The starting design is a nanobody (VHH) modelled against a YmaF family protein from Eubacteriales, possibly a single domain of it.

Target: MPNSINDVSQSKQQLKCTGTQTHVHEFEQSTKLAEEGDDRHNHRVAGVTSEVIPIPGTNNHVHAILSNTDFLDHHHEIGVTTGPNIPIPGTNKHVHVVSGATTIDDGHNHNFLFTTQIDSPLV

Starting nanobody: EVKLVESGGGLVQPGGSLRLSCAASGSIDIFNFIGWYRQTPGKQRDLVADITRIGLALYGDSVKGRFTISRDNTKNTVYLQMNSLKPEDTAVYYCYGLRSNARVYWGQGTQVTVSS

The two are predicted to dock like this:
Amino acid sequence: MPNSINDVSQSKQQLKCTGTQTHVHEFEQSTKLAEEGDDRHNHRVAGVTSEVIPIPGTNNHVHAILSNTDFLDHHHEIGVTTGPNIPIPGTNKHVHVVSGATTIDDGHNHNFLFTTQIDSPLV
Amino acid sequence: EVKLVESGGGLVQPGGSLRLSCAASGSIDIFNFIGWYRQTPGKQRDLVADITRIGLALYGDSVKGRFTISRDNTKNTVYLQMNSLKPEDTAVYYCYGLRSNARVYWGQGTQVTVSS
Repeated sequence: MPNSINDVSQSKQQLKCTGTQTHVHEFEQSTKLAEEGDDRHNHRVAGVTSEVIPIPGTNNHVHAILSNTDFLDHHHEIGVTTGPNIPIPGTNKHVHVVSGATTIDDGHNHNFLFTTQIDSPLV
Repeated sequence: EVKLVESGGGLVQPGGSLRLSCAASGSIDIFNFIGWYRQTPGKQRDLVADITRIGLALYGDSVKGRFTISRDNTKNTVYLQMNSLKPEDTAVYYCYGLRSNARVYWGQGTQVTVSS
């Protein structure tokens, strides 16, 4: 009787991949300039946030962003959490501020500041 | 681990002013957002104001035009200037810091009471 090697693949991993969708936000933005002279440049980034990450003890939430910039002989990564939601007056929609710096590559990084687009719910 | 400590709460009359301070035990530049929530009994904490590393300030609707948030990186301190205080502003005010990994840091809170 073979011991099932597949029992390892059946481990639940304790990961909580719920599959439950909430809402997300799309974004598109150029980073700020870095370097000087002929090396002066920026990068562009676009993507979609994670689902909602609740802020415990509040009725507020944030989202994670994990993305790469475009490539210009190098690239950078963005790994940040948005700020709390910012309601749009007169609607039931909201946005989030995104602020931070890219990873360091080629001896530098880039700062960024932007908002997401409005929330994109399933319905 | 960075600690956040509030000060400046107290009793004040309607229409009065109060300034809260939040002192961090380390650099406040580790926080993408740092600022203030407040809580009344029986309710969850509500965002009052926060500020990014580069100084963009954001306010809850009920405090816009009356409250001003600011930061002093050399003192690792965030301030909340509260003007034109109303009885509805009575709450425990919590300093909070939000890191890029979604980790939230809370102070212990300071009571603000607006009452005649």

Residues are numbered sequentially along each chain, not by an antibody scheme. All structures here are computed, and every effect described comes from a model's rating of the interface rather than from an experiment.

In the nanobody's CDR1, Phe33 lies against target Thr82, Gly83 and Val97, and Asn32 hydrogen-bonds to the backbone of target Ser99. CDR2 brings Thr52, Leu56 and Leu58 to a patch formed by target Ile86, Val97, Ser99 and Leu113. CDR3 meets target Thr81 through Leu98, Ser100 and Ala102, and reaches target Ile53 and Ile55. Framework residues Tyr37, Gln44, Arg45 and Trp106 hold the target loop from Gly57 to Asn59. This is the first working design, and every swap is made in the nanobody.

## Mutant 1

F33N+S100R has lower predicted affinity. The small, polar Asn33 only grazes the target surface that Phe33 covered. Arg100 keeps the backbone bonds to target Thr81 and adds a hydrogen bond to the backbone of target Gly79. Losing the ring is a plausible cost, although the swaps are not separated.

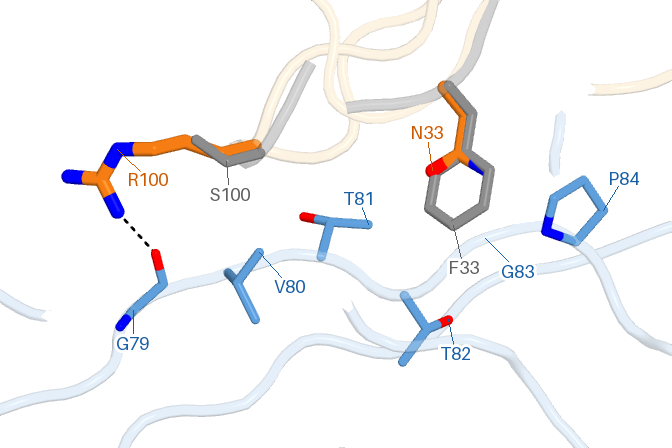
F33N+S100R near target Gly79 to Pro84, with the old binder laid onto the new pose, old side chains gray, new ones orange and target residues blue. Here and below, any dashes link polar atoms that lie close in one sampled model; the text goes by what most predictions agree on, which may be fewer bonds.

## Mutant 2

I54T+Y96H is favored by the calculation and becomes the working design. Ile54 only brushed target Leu113, and Thr54 has no steady partner. Position 96 trades a faint touch on target Pro84 for one on Ile55. The gains lie elsewhere: binder Glu1 forms a salt bridge with target Lys12, binder Lys3 meets target Gln10, and the backbone of binder Asn101 bonds to target Gln14. The swapped residues' own contacts do not explain this.

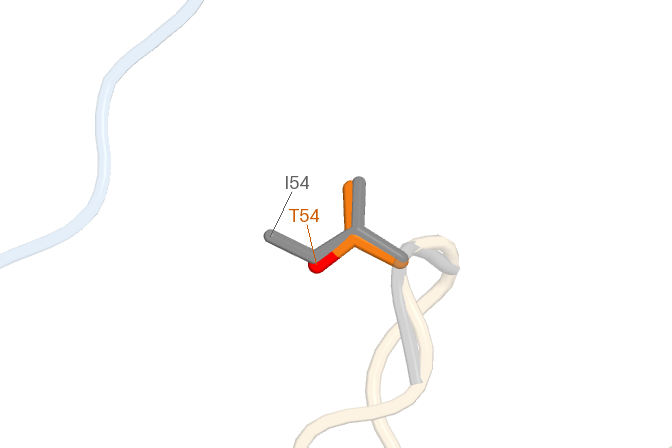
I54T, with the old binder laid onto the new pose and no target residue near enough to draw.

## Mutant 3

With F33S+D50Q+V104Y, predicted affinity is far lower. Ser33 gives up the ring's contacts and meets target Pro84, which position 50 touches as either Asp or Gln. Tyr104 keeps Val104's backbone bond to target Gln13 and spreads onto Gln14 and Pro56. Binder Asn32 loses its bond to target Ser99, so a loosened CDR1 may be part of the cost.

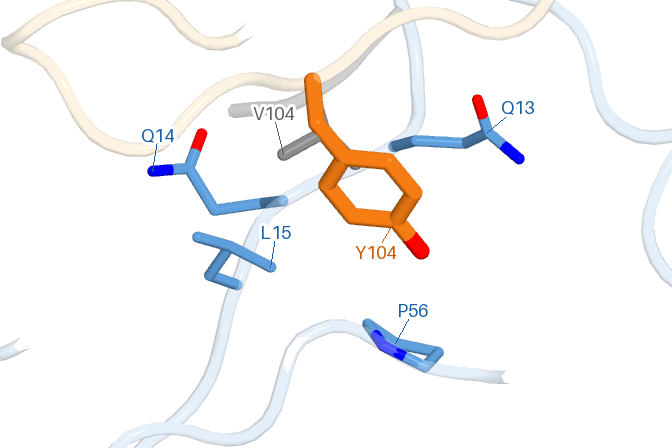
V104Y beside target Gln13, Gln14, Leu15 and Pro56.

## Mutant 4

A102V+V104R is far less likely to bind, by the model. In the working design, Ala102 and Val104 make backbone bonds with target Leu15 and Gln13, respectively. Added bulk and charge may disturb that pairing, but the model finds no reliable placement for this mutant, so its contacts cannot be read.

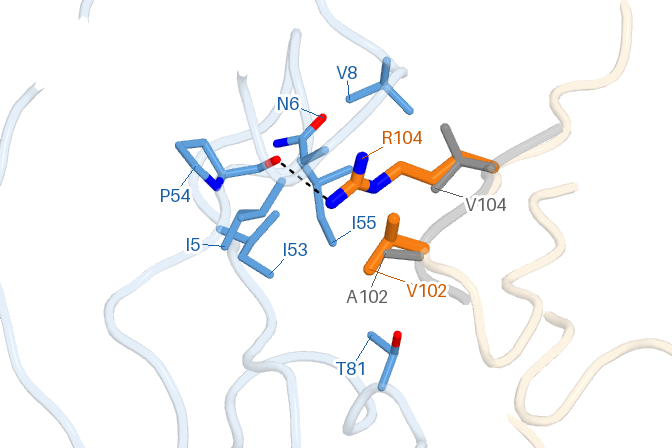
A102V+V104R with target Ile5, Asn6, Val8, Ile53, Ile55 and Thr81.

## Mutant 5

T54D+V104I gives higher predicted affinity, and both swaps are carried forward. Where Thr54 had no partner, Asp54 forms a salt bridge with target Lys32. Ile104 keeps the backbone bond to target Gln13 and offers a slightly larger hydrophobic side chain to Gln13 and Leu15. The charge pair, the fuller packing or both could be responsible.

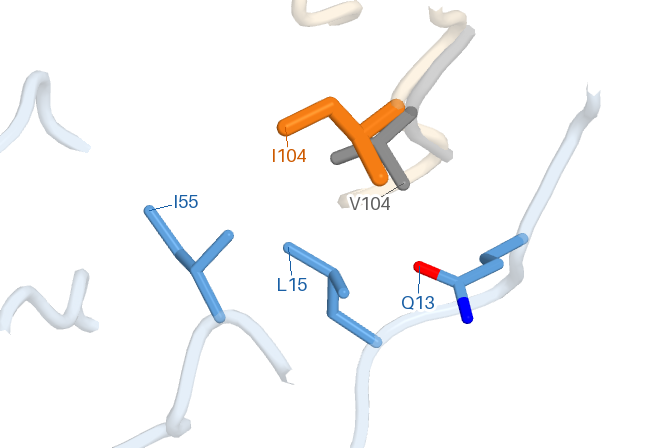
V104I among target Gln13, Leu15 and Ile55.

## Mutant 6

I34V+T52I leaves predicted affinity about the same, and the working design stands. Position 34 has no lasting target contact in either form. Ile52 rests against target Ser99, as Thr52 did, and also reaches Leu113. An added hydrophobic contact does not always bring a gain.

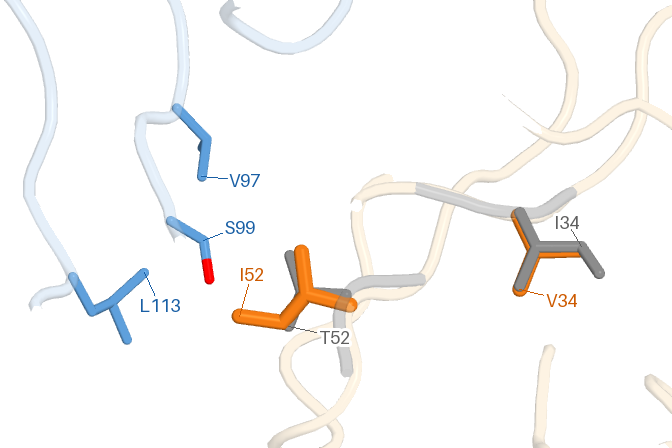
I34V+T52I with target Val97, Ser99 and Leu113.

## Mutant 7

The calculation is roughly indifferent to D54E+R99K, which is not adopted. The longer Glu54 exchanges the salt bridge with target Lys32 for a hydrogen bond to target Ser99. Binder position 99 only skims target Thr81, whether Arg or Lys. The salt bridge therefore seems replaceable.

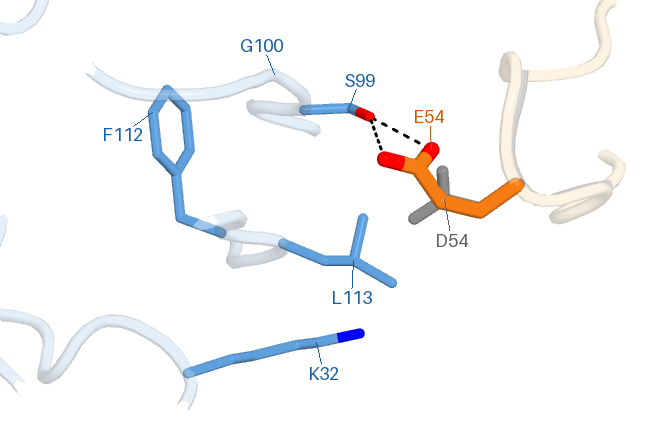
D54E near target Lys32, Ser99 and Leu113.

## Mutant 8

D50E+A102D is disfavored by the calculation. Glu50 makes fuller contact with target Pro84 than Asp50 did. Asp102 keeps the backbone bonds of Ala102 but replaces its packing against target Thr81 with a hydrogen bond. A carboxylate near target Leu15 and Ile53 may lose more in shedding water than that bond returns.

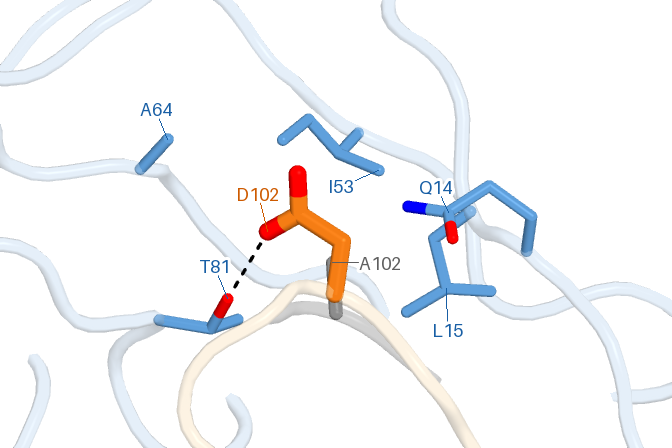
A102D among target Leu15, Ile53, Ala64 and Thr81.

## Mutant 9

Predicted affinity is lower for D54E+I104E+Y105L. Glu54 again turns from target Lys32 to Ser99. Glu104 loses Ile104's hold on target Gln13 and Leu15, and Leu105 leaves target Lys12, where Tyr105 lay. Bonds from binder Arg103 to target Gln14 and binder Trp106 to target Ser11 also go. Since D54E was tolerated in mutant 7, the CDR3 swaps are the likelier cause.

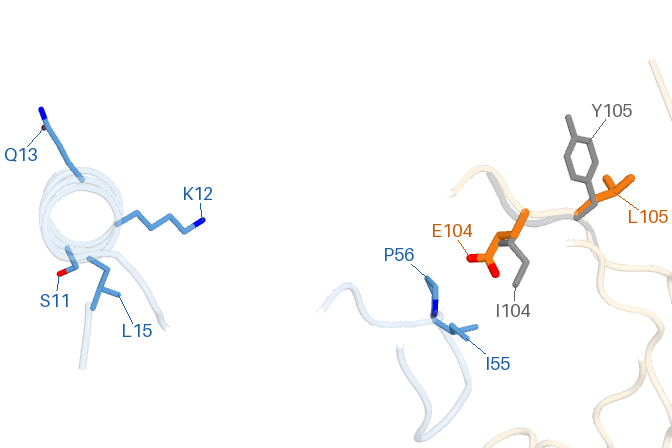
I104E+Y105L near target Ser11, Lys12, Gln13, Leu15, Ile55 and Pro56.

## Mutant 10

R53K+L56S is about as likely to bind as the working design, by the model, and is set aside. Arg53 hardly reached target Gly100, and Lys53 has no steady contact. Ser56 stays against target Leu113 but gives up Leu56's contact with Val97. This part of CDR2 appears to tolerate a smaller, polar side chain.

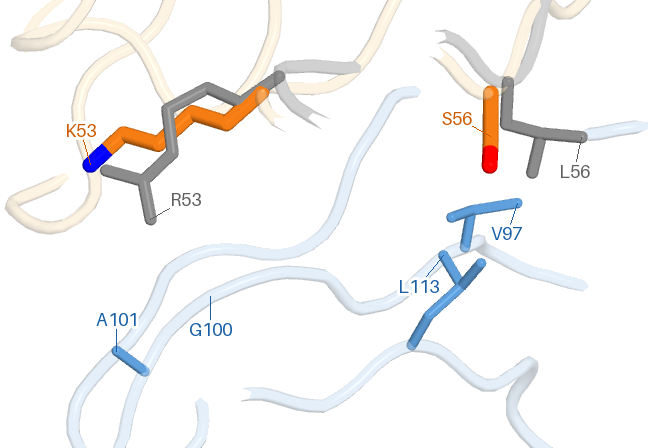
R53K+L56S with target Val97, Gly100, Ala101 and Leu113.

## Mutant 11

The calculation disfavors A102F+Y105N. Phe102 reaches target Ile53 and stays on Thr81, but loses the backbone bond Ala102 made with target Leu15. Asn105 leaves target Lys12, and binder Trp106 loses its backbone bond with target Ser11. The new hydrophobic contact seems a poor exchange for backbone pairing.

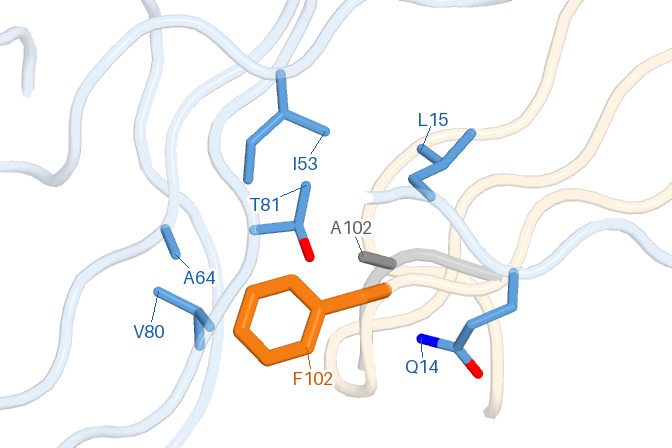
A102F among target Leu15, Ile53, Val80 and Thr81.

## Mutant 12

N32L+D54Y+S100Y has much lower predicted affinity. Leu32 cannot make Asn32's hydrogen bond to target Ser99 and lies against Val80 and Thr81 instead. Tyr54 trades the salt bridge with target Lys32 for a bond to Asn111. Tyr100 loses Ser100's backbone bonds to target Thr81 and its contact with Val80. With several polar links gone together, no single swap can be blamed.

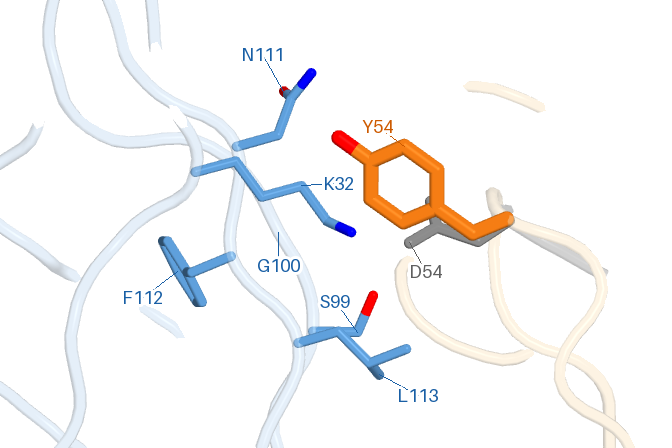
D54Y near target Lys32, Ser99, Asn111 and Leu113.

## Mutant 13

L56F+Y105M makes little difference to predicted affinity and is not kept. Phe56 covers target Val97 and Leu113 just as Leu56 did. Met105 takes over Tyr105's place against target Lys12, suggesting that a long, flexible side chain can stand in for the ring.

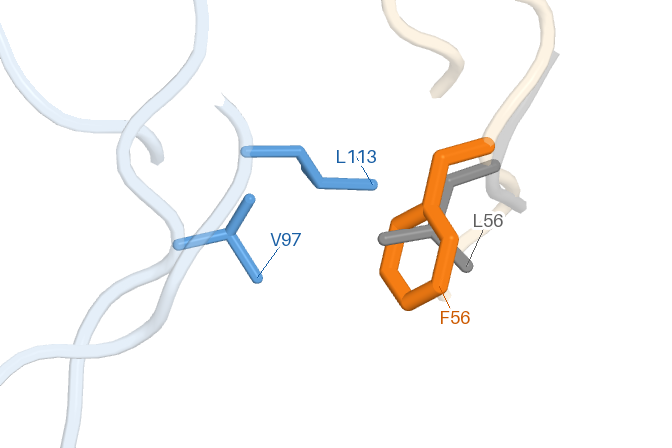
L56F beside target Val97 and Leu113.

## Mutant 14

By the model, L98A+A102V is less likely to bind. Shortening Leu98 to Ala removes its contact with target Thr81. Val102 keeps Ala102's backbone bonds and adds packing against target Leu15. The space left at 98 may be the cost, or the branched valine may fit less well than its contacts suggest.

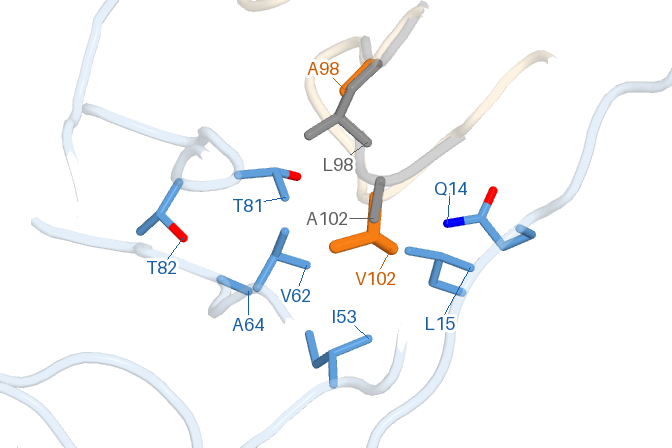
L98A+A102V with target Leu15, Ile53, Val62, Thr81 and Thr82.

## Mutant 15

F33Y+I104K is strongly disfavored by the calculation. Tyr33 stays on target Thr82 and Gly83 and gains hydrogen bonds to the surrounding target backbone. Lys104, however, leaves target Gln13 and Leu15 for Ile55 and Pro56, and binder Glu1 loses its salt bridge with target Lys12. The loss resembles that seen with Glu104, though a buried hydroxyl at 33 could also be costly.

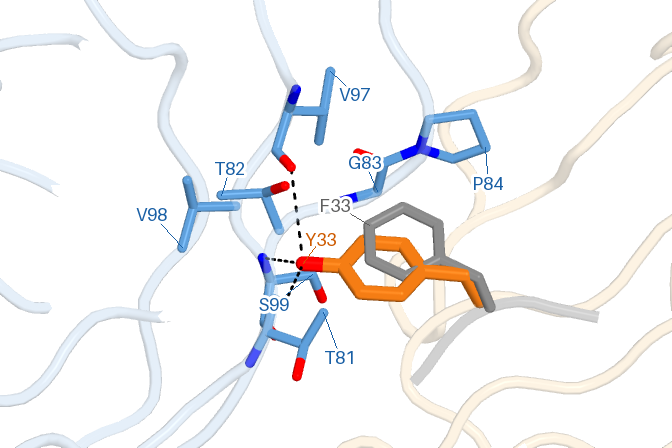
F33Y among target Thr81, Thr82, Gly83, Val97 and Ser99.

## Mutant 16

For S100A+Y105F, predicted affinity is essentially unchanged, so the working design stays. Each swap removes a hydroxyl. Ala100 retains the contact with target Val80 and the backbone bonds to Thr81, while Phe105 still lies along target Lys12. Neither hydroxyl appears necessary, nor does the bond from binder Arg103 to target Gln14, which is lost.

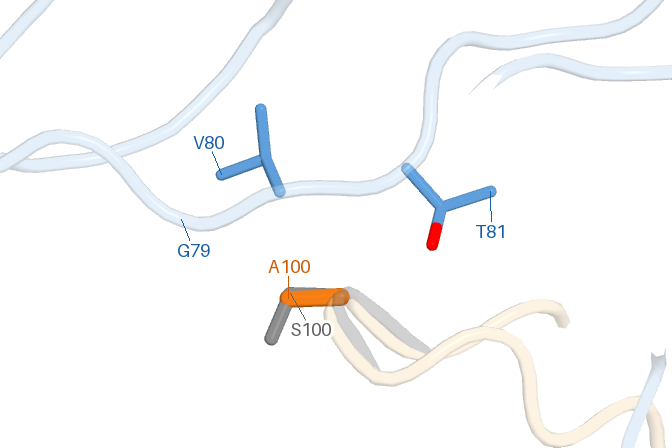
S100A beside target Gly79, Val80 and Thr81.

## Mutant 17

T52I+L58N+H96Y is more likely to bind, by the model, and becomes the working design. Ile52 again adds target Leu113 to its contact with Ser99. Asn58 keeps Leu58's contact with target Ile86 but leaves Val97. Position 96, without a partner as His, returns to Tyr and brushes target Pro84. T52I brought no gain in mutant 6, so the other swaps or the combination may matter, but the contacts do not show why.

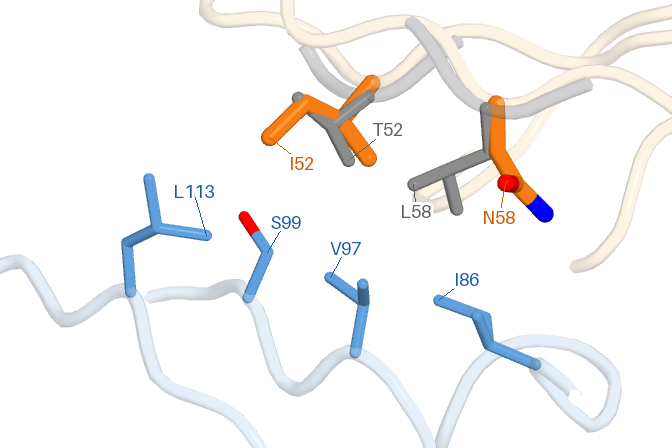
T52I+L58N with target Ile86, Val97, Ser99 and Leu113.

## What the predictions favor

Mutant 17 is the best design overall. It differs from the start by T52I+I54D+L58N+V104I, its predicted affinity is far higher, and its interface is modelled with confidence.

Final nanobody: EVKLVESGGGLVQPGGSLRLSCAASGSIDIFNFIGWYRQTPGKQRDLVADIIRDGLANYGDSVKGRFTISRDNTKNTVYLQMNSLKPEDTAVYYCYGLRSNARIYWGQGTQVTVSS

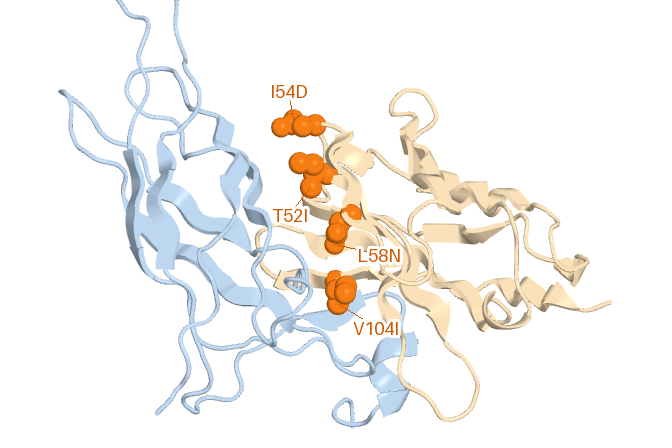
The whole final complex, with the target pale blue, the binder pale orange and side chains that differ from the start as orange spheres.

Most swaps were tested in groups, so preferences at single positions are inferences. The predictions favor backbone pairing between binder positions 100 to 106 and the target's Thr81 and Ser11 to Leu15 stretch. That pairing goes with small side chains at 100 (Ser or Ala) and 102 (Ala), a branched hydrophobic one at 104 (Ile or Val), and Tyr, Phe or Met at 105 against target Lys12. Binder Glu1 also pairs with that lysine.

Elsewhere, the favored designs keep Phe33 over target Thr82, Gly83 and Val97, Asn32 bonded to target Ser99, and the framework against the target's Gly57 to Asn59 loop. Leu98 also seems worth keeping. CDR2 is more permissive: Asp or Glu at 54 finds a polar partner, Ile suits 52, Asn is accepted at 58, and 56 takes small or large side chains.

The predictions argue against replacing Phe33 with a small polar residue, enlarging 100 or 102, and putting a charge at 104. Above all, they disfavor new side-chain contacts that come at the expense of CDR3's backbone bonds to the target.